# Designing an antibody Fv against a DUF1330 protein

The target was a DUF1330 domain-containing protein from Nevskiaceae: MSGFVIAEILEVKDPAGMQQYAALARPTIEQYGGRYRTLRGKMEVMEGDWHPAPLVIIEFPSLERAHAWYDSPEYRPLIAQRQAVSRTNFIFIEGLG

The starting Fv, with each chain numbered sequentially, was: VH: QVQLVQSGAEVKKPGASVKVSCKASGYTSTFYNISWVRQAPGQGLEWMGVIYPDGSTEYAQKLQGRVTMTTDTSTSTAYMELRSLRSDDTAVYYCARERGGNLGVWGQGTTVTVSS VL: DIQMTQSPSSLSASVGDRVTITCRASEDIIIAVSWYQQKPGKAPKLLIYAADRLQTGVPSRFSGSGSGTDFTLTISSLQPEDFATYYCQQYETPVTFGQGTKLEIK

The predicted pose of the binder on its target:
């Protein structure tokens, strides 16, 4: 069963710092088998009142691999860096496979 | 919804070893960092180290050489072993789920008493 | 290692008071600070992360501020259940805690 990481980017406080974070984070995602499925893609609200901020969706081979990435020695140091330059919601969702 | 349940209190003599277990239950996996933090009577919190999902570890320098942290993924259990115990190792030992440095879920604590 | 120095070590206050506790890091840690509440006989409870972000389920009377080396935990209107010891923590490994601040309610 795949695992999805969904980040809702509520605010970018430092655009240059966010770009630097993204460059550092990408190889850690790839190392753990993550693949971007959308990266702030155009969004259309079809029904309802939910108007999300831009979304990033990353598919991992499993929820286990997504957690292993987030908690890894490679990514863990980047979490505070991301939090310093942005405000985001961050969720992990089990996929069907 | 994750709970961390630790093994029971231990009384040890100086020079012995202690191994504390920390079992995750509920909607959980063994794929997160476990940090160990201890607290001597009337004292503050002291970080001991962290074990990562890949089994790698980082230990507090003061404890390097005396501490070993391991996991058993088949039972969702983390272990902390402290060797060559001294009376100043008397403390409550906590495990905690660590996410990006934050300790959001804690075990109930395990009292280890080292006395002659 | 990064040292975290809390002040005061203890304080007494009345229900309804605004209370502040400060923490100073020995190096610039940007916003890599968490705050914990600990009641006697219990494990610590995470209140604030990333210096100013409220953990889910924590009352809104708790807030955090600061960046760089100087950080503050504020309780805007003290309640009887807020009697506890409070710790700051910096995130980098090796992780370090402040020495704690005991809050007594008059």
């Amino acid at each position: 069963m795949s695992g999805f990481v969904i980040a809702e980017i509520l605010e970018v406080k430092d655009p240059a710092g966010m770009q630097q974070y993204a460059a550092l984070a990408r190889p850690t995602i790839e190392q753990y088998g993550g693949r971007y499925r959308t990266l702030r893609g155009k969004m259309e609200v079809m029904e309802g009142d939910w108007h999300p901020a831009p979304l990033v969706i990353i598919e991992f081979p499993s929820l286990e691999r997504a957690h292993a990435w987030y908690d890894s020695p490679e990514y863990r140091p980047l979490i505070a860096q991301r939090q310093a330059v942005s405000r985001t919601n961050f969720i992990f969702i089990e996929g069907l496979g | 919804q994750v709970q961390l349940v630790q093994s029971g209190a231990e009384v040890k003599k100086p020079g012995a070893s202690v191994k504390v277990s920390c079992k995750a239950s509920g909607y959980t996996s063994t794929f997160y960092n476990i940090s160990w933090v201890r607290q001597a009577p009337g004292q503050g919190l002291e970080w001991m180290g962290v074990i990562y999902p890949d089994g790698s570890t980082e230990y507090a320098q003061k404890l390097q050489g005396r501490v070993t942290m391991t996991t058993d993924t088949s039972t969702s259990t983390a272990y902390m072993e402290l060797r060559s115990l001294r009376s100043d190792d008397t403390a409550v030992y906590y495990c905690a789920r660590e996410r990006g440095g934050n300790l959001g879920v804690w075990g109930q604590g395990t009292t280890v008493t080292v006395s002659s | 290692d990064i040292q975290m120095t809390q002040s005061p070590s203890s304080l007494s206050a009345s229900v309804g008071d605004r209370v502040t506790i400060t923490c100073r890091a020995s190096e610039d840690i940007i916003i890599a600070v968490s705050w914990y509440q600990q009641k006697p006989g219990k494990a610590p409870k995470l209140l604030i992360y990333a210096a100013d972000r409220l953990q889910t389920g924590v009352p809104s009377r708790f807030s955090g501020s600061g960046s760089g080396t100087d950080f503050t935990l504020t309780i805007s209107s003290l309640q009887p259940e807020d009697f506890a010891t409070y710790y700051c923590q910096q995130y980098e490994t090796p992780v370090t805690f402040g020495q704690g601040t005991k809050l007594e309610i008059k």

All structures and binding outcomes described here were predicted computationally, not measured.

## The heavy loops and neighboring light positions

In round 1, heavy Y52H left predicted binding about the same, and the starting design was kept. The CDR-H2 tyrosine had rested against target S72, P73 and R76, whereas the smaller histidine only grazed target D71. The contacts did not explain why this loss of packing was tolerated.

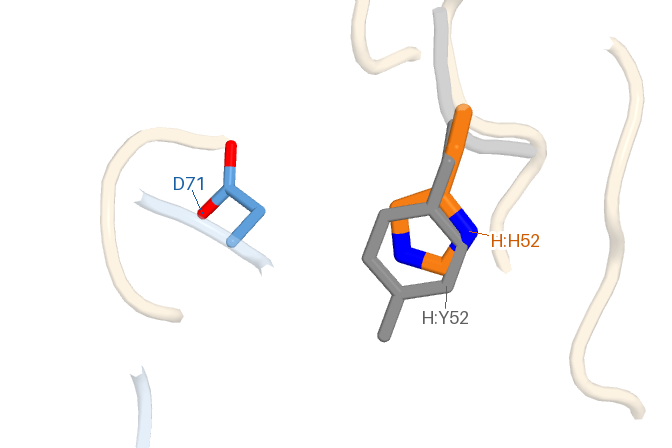
Heavy Y52H near target D71, with the old binder laid onto the new pose, the old side chain gray, the new one orange and target residues blue. The close-ups each come from a single predicted structure, whose polar contacts are dashed; only those that persist from model to model count as bonds in the text.

Round 2 combined heavy Y52L + light I31L + light Y91E and was far inferior by the score. Light I31 had lain against target Q83 and A84, and light Y91 against target A80. Placing a charge beside that alanine may have been costly, but the variant could not be positioned reliably, and no single replacement could be blamed.

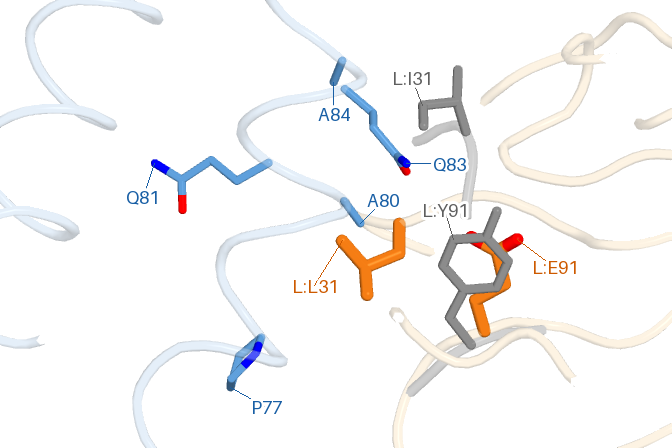
Light I31L + light Y91E, laid onto the earlier pose, with target P77, A80, Q81, Q83 and A84.

With heavy F31S + heavy Y52N + light T93M, round 3 was predicted to bind worse than the start. Small polar groups replaced the rings that had covered target E64, S72, P73 and R76, while light T93 had only skimmed target R76. Lost packing was a plausible cause, although the new binding geometry was uncertain.

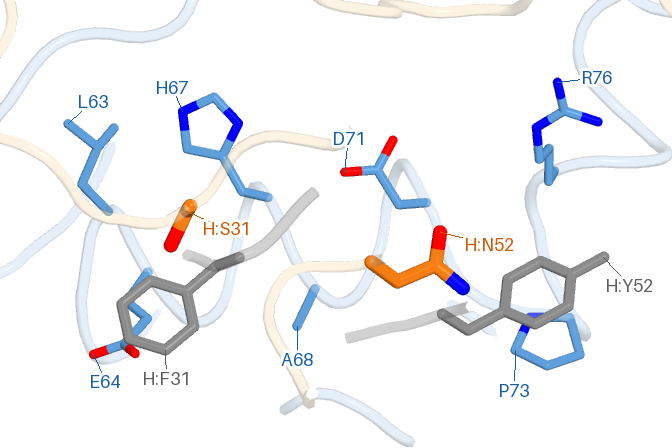
Heavy F31S + heavy Y52N with target E64, H67, A68, D71, P73 and R76.

Heavy R99Y, in round 4, was inferior by the score. The CDR-H3 arginine had formed a salt bridge with target D71, hydrogen-bonded to target H67 and leaned on target Y70. Tyrosine lacks the positive charge, which may have mattered, but no dependable model of the complex emerged.

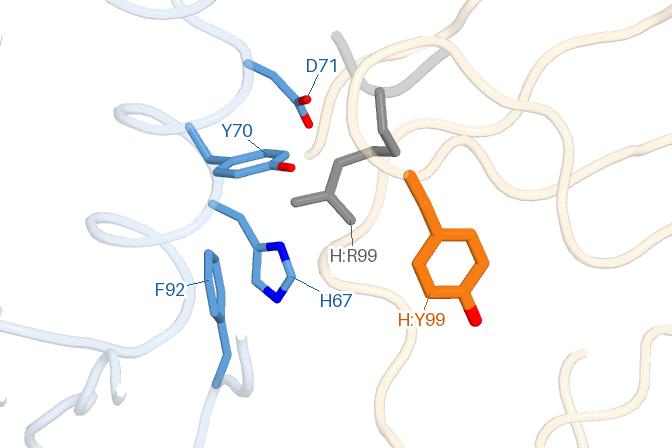
Heavy R99Y with target H67, Y70, D71 and F92.

In round 5, heavy F31D + light I30Q + light Y49R was predicted to bind far worse. The original light residues had only brushed target A84 and Q83, respectively, while heavy F31 had rested on target E64. An aspartate might repel that glutamate, though three simultaneous replacements and an unresolved pose left this unproven.

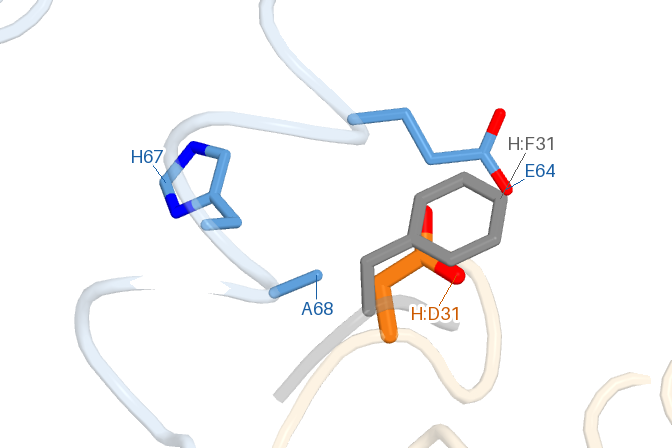
Heavy F31D with target E64, H67 and A68.

Round 6, heavy N33S + heavy R99I + light T93N, was inferior to the start by the score. Both original heavy residues had engaged target D71, the asparagine by a hydrogen bond to its backbone and the arginine by a salt bridge. Changing both probably weakened that polar attachment, but the new contacts could not be established.

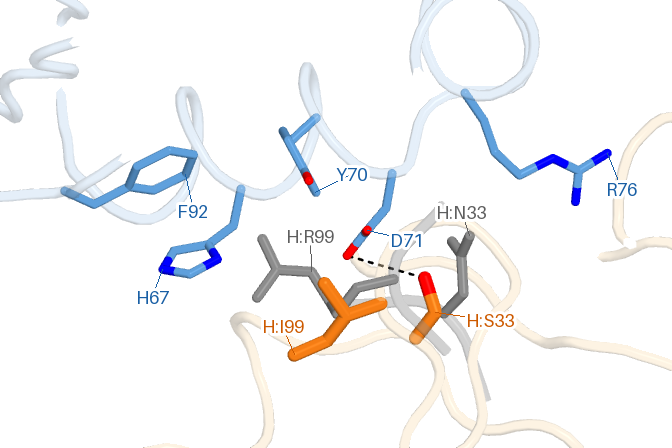
Heavy N33S + heavy R99I with target H67, Y70, D71 and R76.

Round 7 introduced heavy E98M, which was predicted to bind better and gave the best design so far. Methionine surrendered the glutamate's salt bridge with target R76 but still lay against that residue, and the binder shifted. Heavy N33 traded its hydrogen bond to the target D71 backbone for bonds to the D71 side chain and the target H67 backbone. Heavy Y52 left target P73 and reached target A68. The benefit may have come from this rearrangement, or from a flexible nonpolar side chain suiting the arginine's hydrocarbon stem.

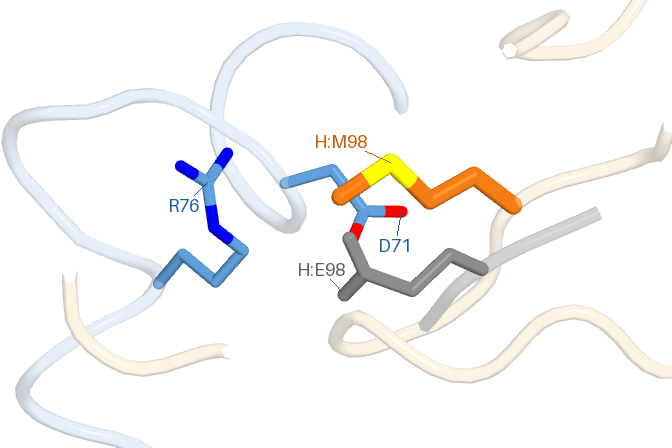
Heavy E98M with target D71 and R76.

Built on that design, heavy N33H + heavy D54Y + light I31Y was far inferior by the score in round 8. Heavy N33 had bonded to target H67 and D71, heavy D54 had formed a salt bridge with target R65, and light I31 had fitted against target A80, Q83 and A84. The bulkier rings may have crowded these sites, although the variant had no trustworthy placement to confirm it.

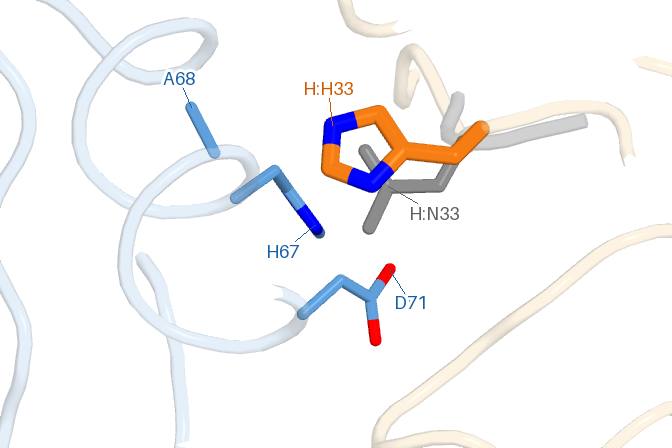
Heavy N33H with target H67, A68 and D71.

## The light loops, CDR-H3 and CDR-H2

In round 9, light E92Y was superior by the score and was carried forward with heavy E98M. Both side chains touched target P77, but an aromatic face generally suits a proline ring better than a carboxylate does. CDR-L3 also engaged target R76 more fully, through packing by light Y91 and a backbone hydrogen bond from light P94.

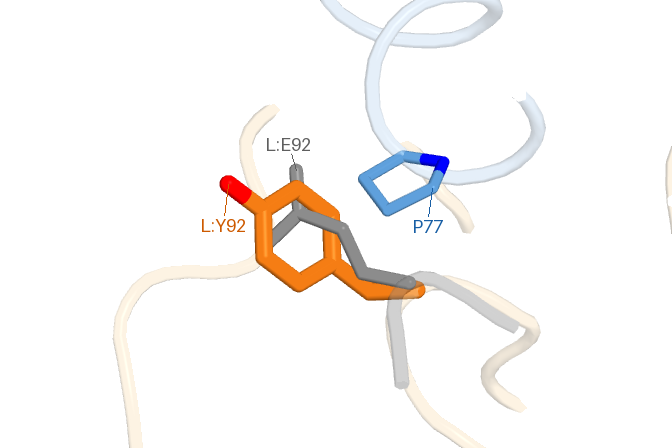
Light E92Y with target P77.

Round 10 tested heavy R99F, which was predicted to bind worse than the best design so far. By then the arginine made only glancing contact with target Y70 and D71, whereas phenylalanine settled against Y70, so packing did not explain the result. As with the earlier tyrosine and isoleucine, losing a positive charge near target D71 may have contributed.

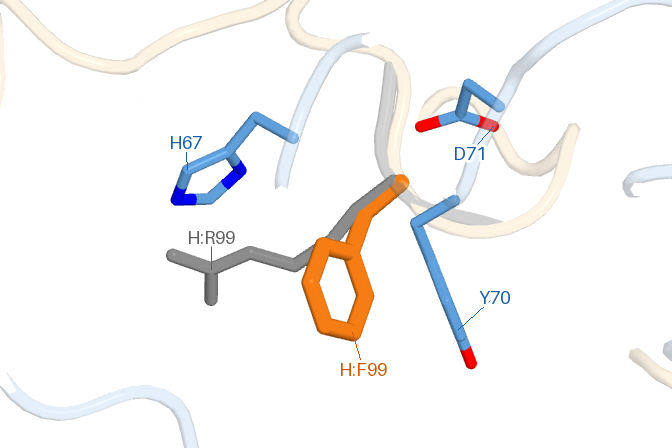
Heavy R99F with target H67, Y70 and D71.

Heavy P53A + light I30V + light T93S, in round 11, was predicted to bind far better, and all three replacements were retained. Alanine kept the proline's contact with target E64, valine kept the isoleucine's contacts with target A80 and Q81, and serine gave up a marginal one with target R76. Nearby, heavy D54 gained packing against target A68, and light Y92 a hydrogen bond to target Q81. Smaller side chains may have let their neighbors settle, but the credit could not be divided.

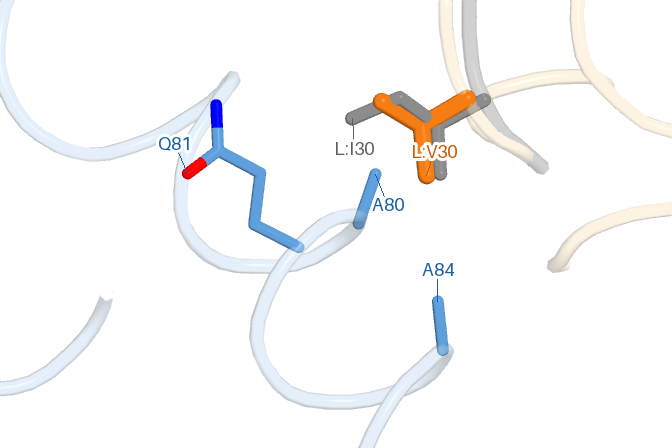
Light I30V with target A80, Q81 and A84.

## Contacts along the target helices

In round 12, heavy D54N was inferior by the score. Aspartate had touched target E64, R65 and A68 and formed a salt bridge with R65, whereas asparagine kept only the A68 contact. Light R53 also came near the like-charged target K13. Because aspartate and asparagine are similar in size, the comparison pointed to the value of the negative charge.

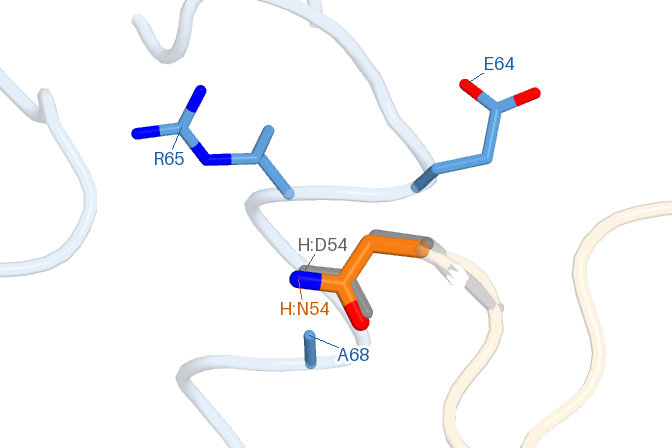
Heavy D54N with target E64, R65 and A68.

Light Y92F, in round 13, was roughly level by the score, so tyrosine stayed. Phenylalanine preserved the packing against target P77 but lost the hydrogen bond to target Q81, while heavy F31 gained contact with target H67. The ring therefore appeared to matter more than its hydroxyl.

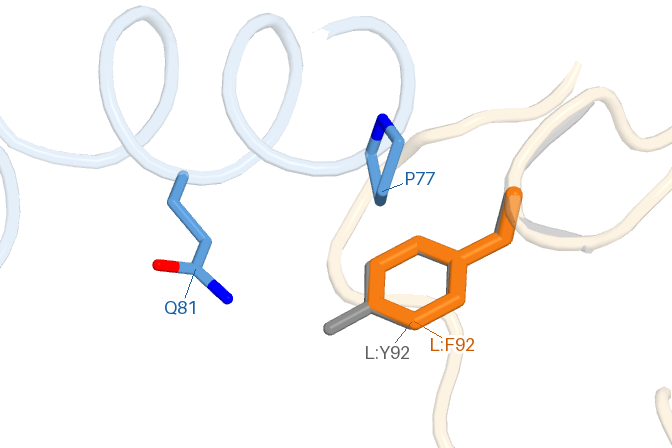
Light Y92F with target P77 and Q81.

Round 14 joined heavy D54H + light A50T + light Y91Q and was predicted to bind far worse. Threonine added a hydrogen bond and packing at target Q83, but histidine lost the salt bridge to target R65, and glutamine lost the packing against target R76. Light V30 and Y92 also let go of target Q81. The missing salt bridge echoed round 12, though its share here was unknown.

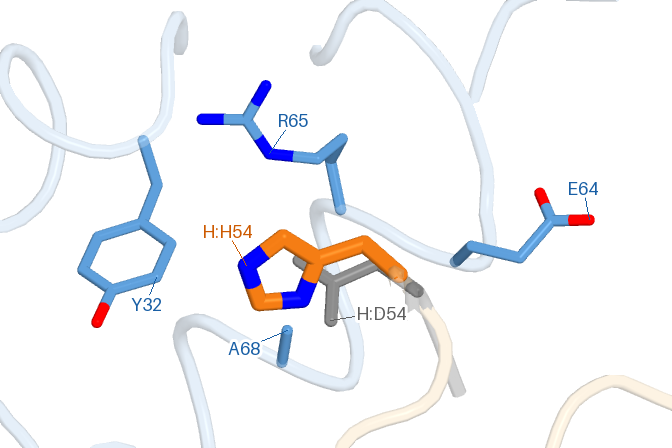
Heavy D54H with target Y32, E64, R65 and A68.

For heavy N33A in round 15, the prediction was worse binding. Alanine touched target D71 but could not reproduce the asparagine's hydrogen bonds to target H67 and D71. Heavy Y52, M98 and G101 lost interactions with D71 too, suggesting that the amide helped organize the surrounding loops.

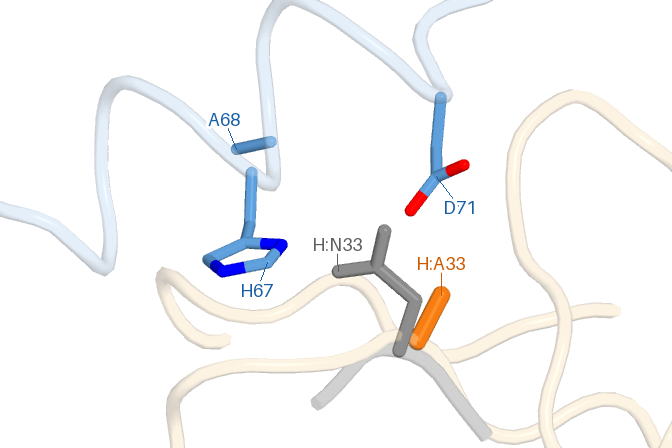
Heavy N33A with target H67, A68 and D71.

In round 16, heavy A53T + light R53S + light Y91I was inferior by the score and was set aside. Threonine added a hydrogen bond to the target E64 backbone, and isoleucine preserved the tyrosine's contacts with target R76. Serine, however, lost the arginine's packing against target Q83, and light V30 and Y92 again released target Q81. These losses may have outweighed the gains, but no replacement was tested alone.

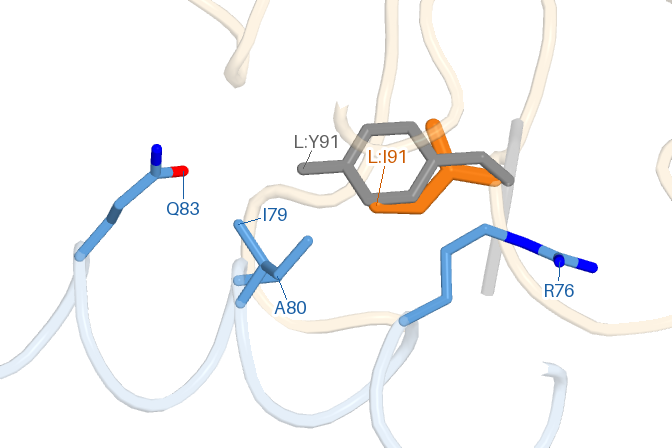
Light Y91I with target R76, I79, A80 and Q83.

## The whole interface

The best design overall came from round 11 and was predicted to bind far better than the start. It carried heavy P53A + heavy E98M + light I30V + light E92Y + light T93S.

Its sequence was: VH: QVQLVQSGAEVKKPGASVKVSCKASGYTSTFYNISWVRQAPGQGLEWMGVIYADGSTEYAQKLQGRVTMTTDTSTSTAYMELRSLRSDDTAVYYCARMRGGNLGVWGQGTTVTVSS VL: DIQMTQSPSSLSASVGDRVTITCRASEDIVIAVSWYQQKPGKAPKLLIYAADRLQTGVPSRFSGSGSGTDFTLTISSLQPEDFATYYCQQYYSPVTFGQGTKLEIK

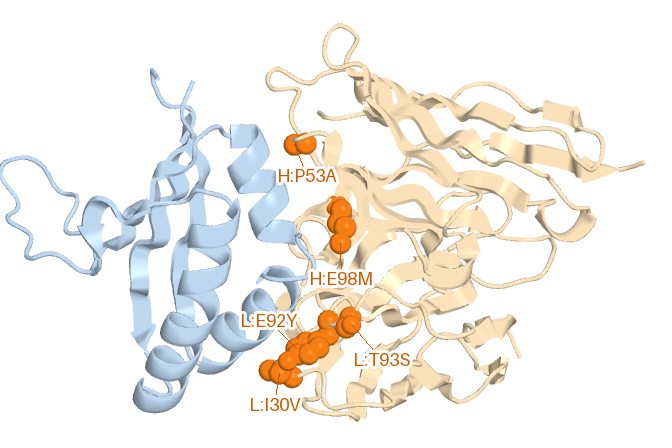
The final complex, with the target pale blue, the binder pale orange and side chains that differ from the start as orange spheres.

The predictions favored a polar network around target D71, supplied by asparagine at heavy 33, tyrosine at heavy 52 and the backbones of heavy G100 and G101. They also favored aspartate at heavy 54 opposite target R65, and arginine at heavy 99 despite its sparse later contacts. At target R76, methionine was preferred to glutamate at heavy 98, while heavy E58 provided a salt bridge.

On the light chain, the predictions favored an aromatic ring at 92 against target P77, with the hydroxyl optional. Less certainly, since these positions changed only in groups, they favored valine at light 30 and isoleucine at light 31 along target A80 to A84, tyrosine at light 91, and small residues at light 93 and heavy 53.

The changes they disfavored were removing the amide at heavy 33, neutralizing heavy 54 and placing aromatic rings at heavy 99. Added hydrogen bonds did not improve predicted binding when they came at the expense of the contacts with target R65 or Q81.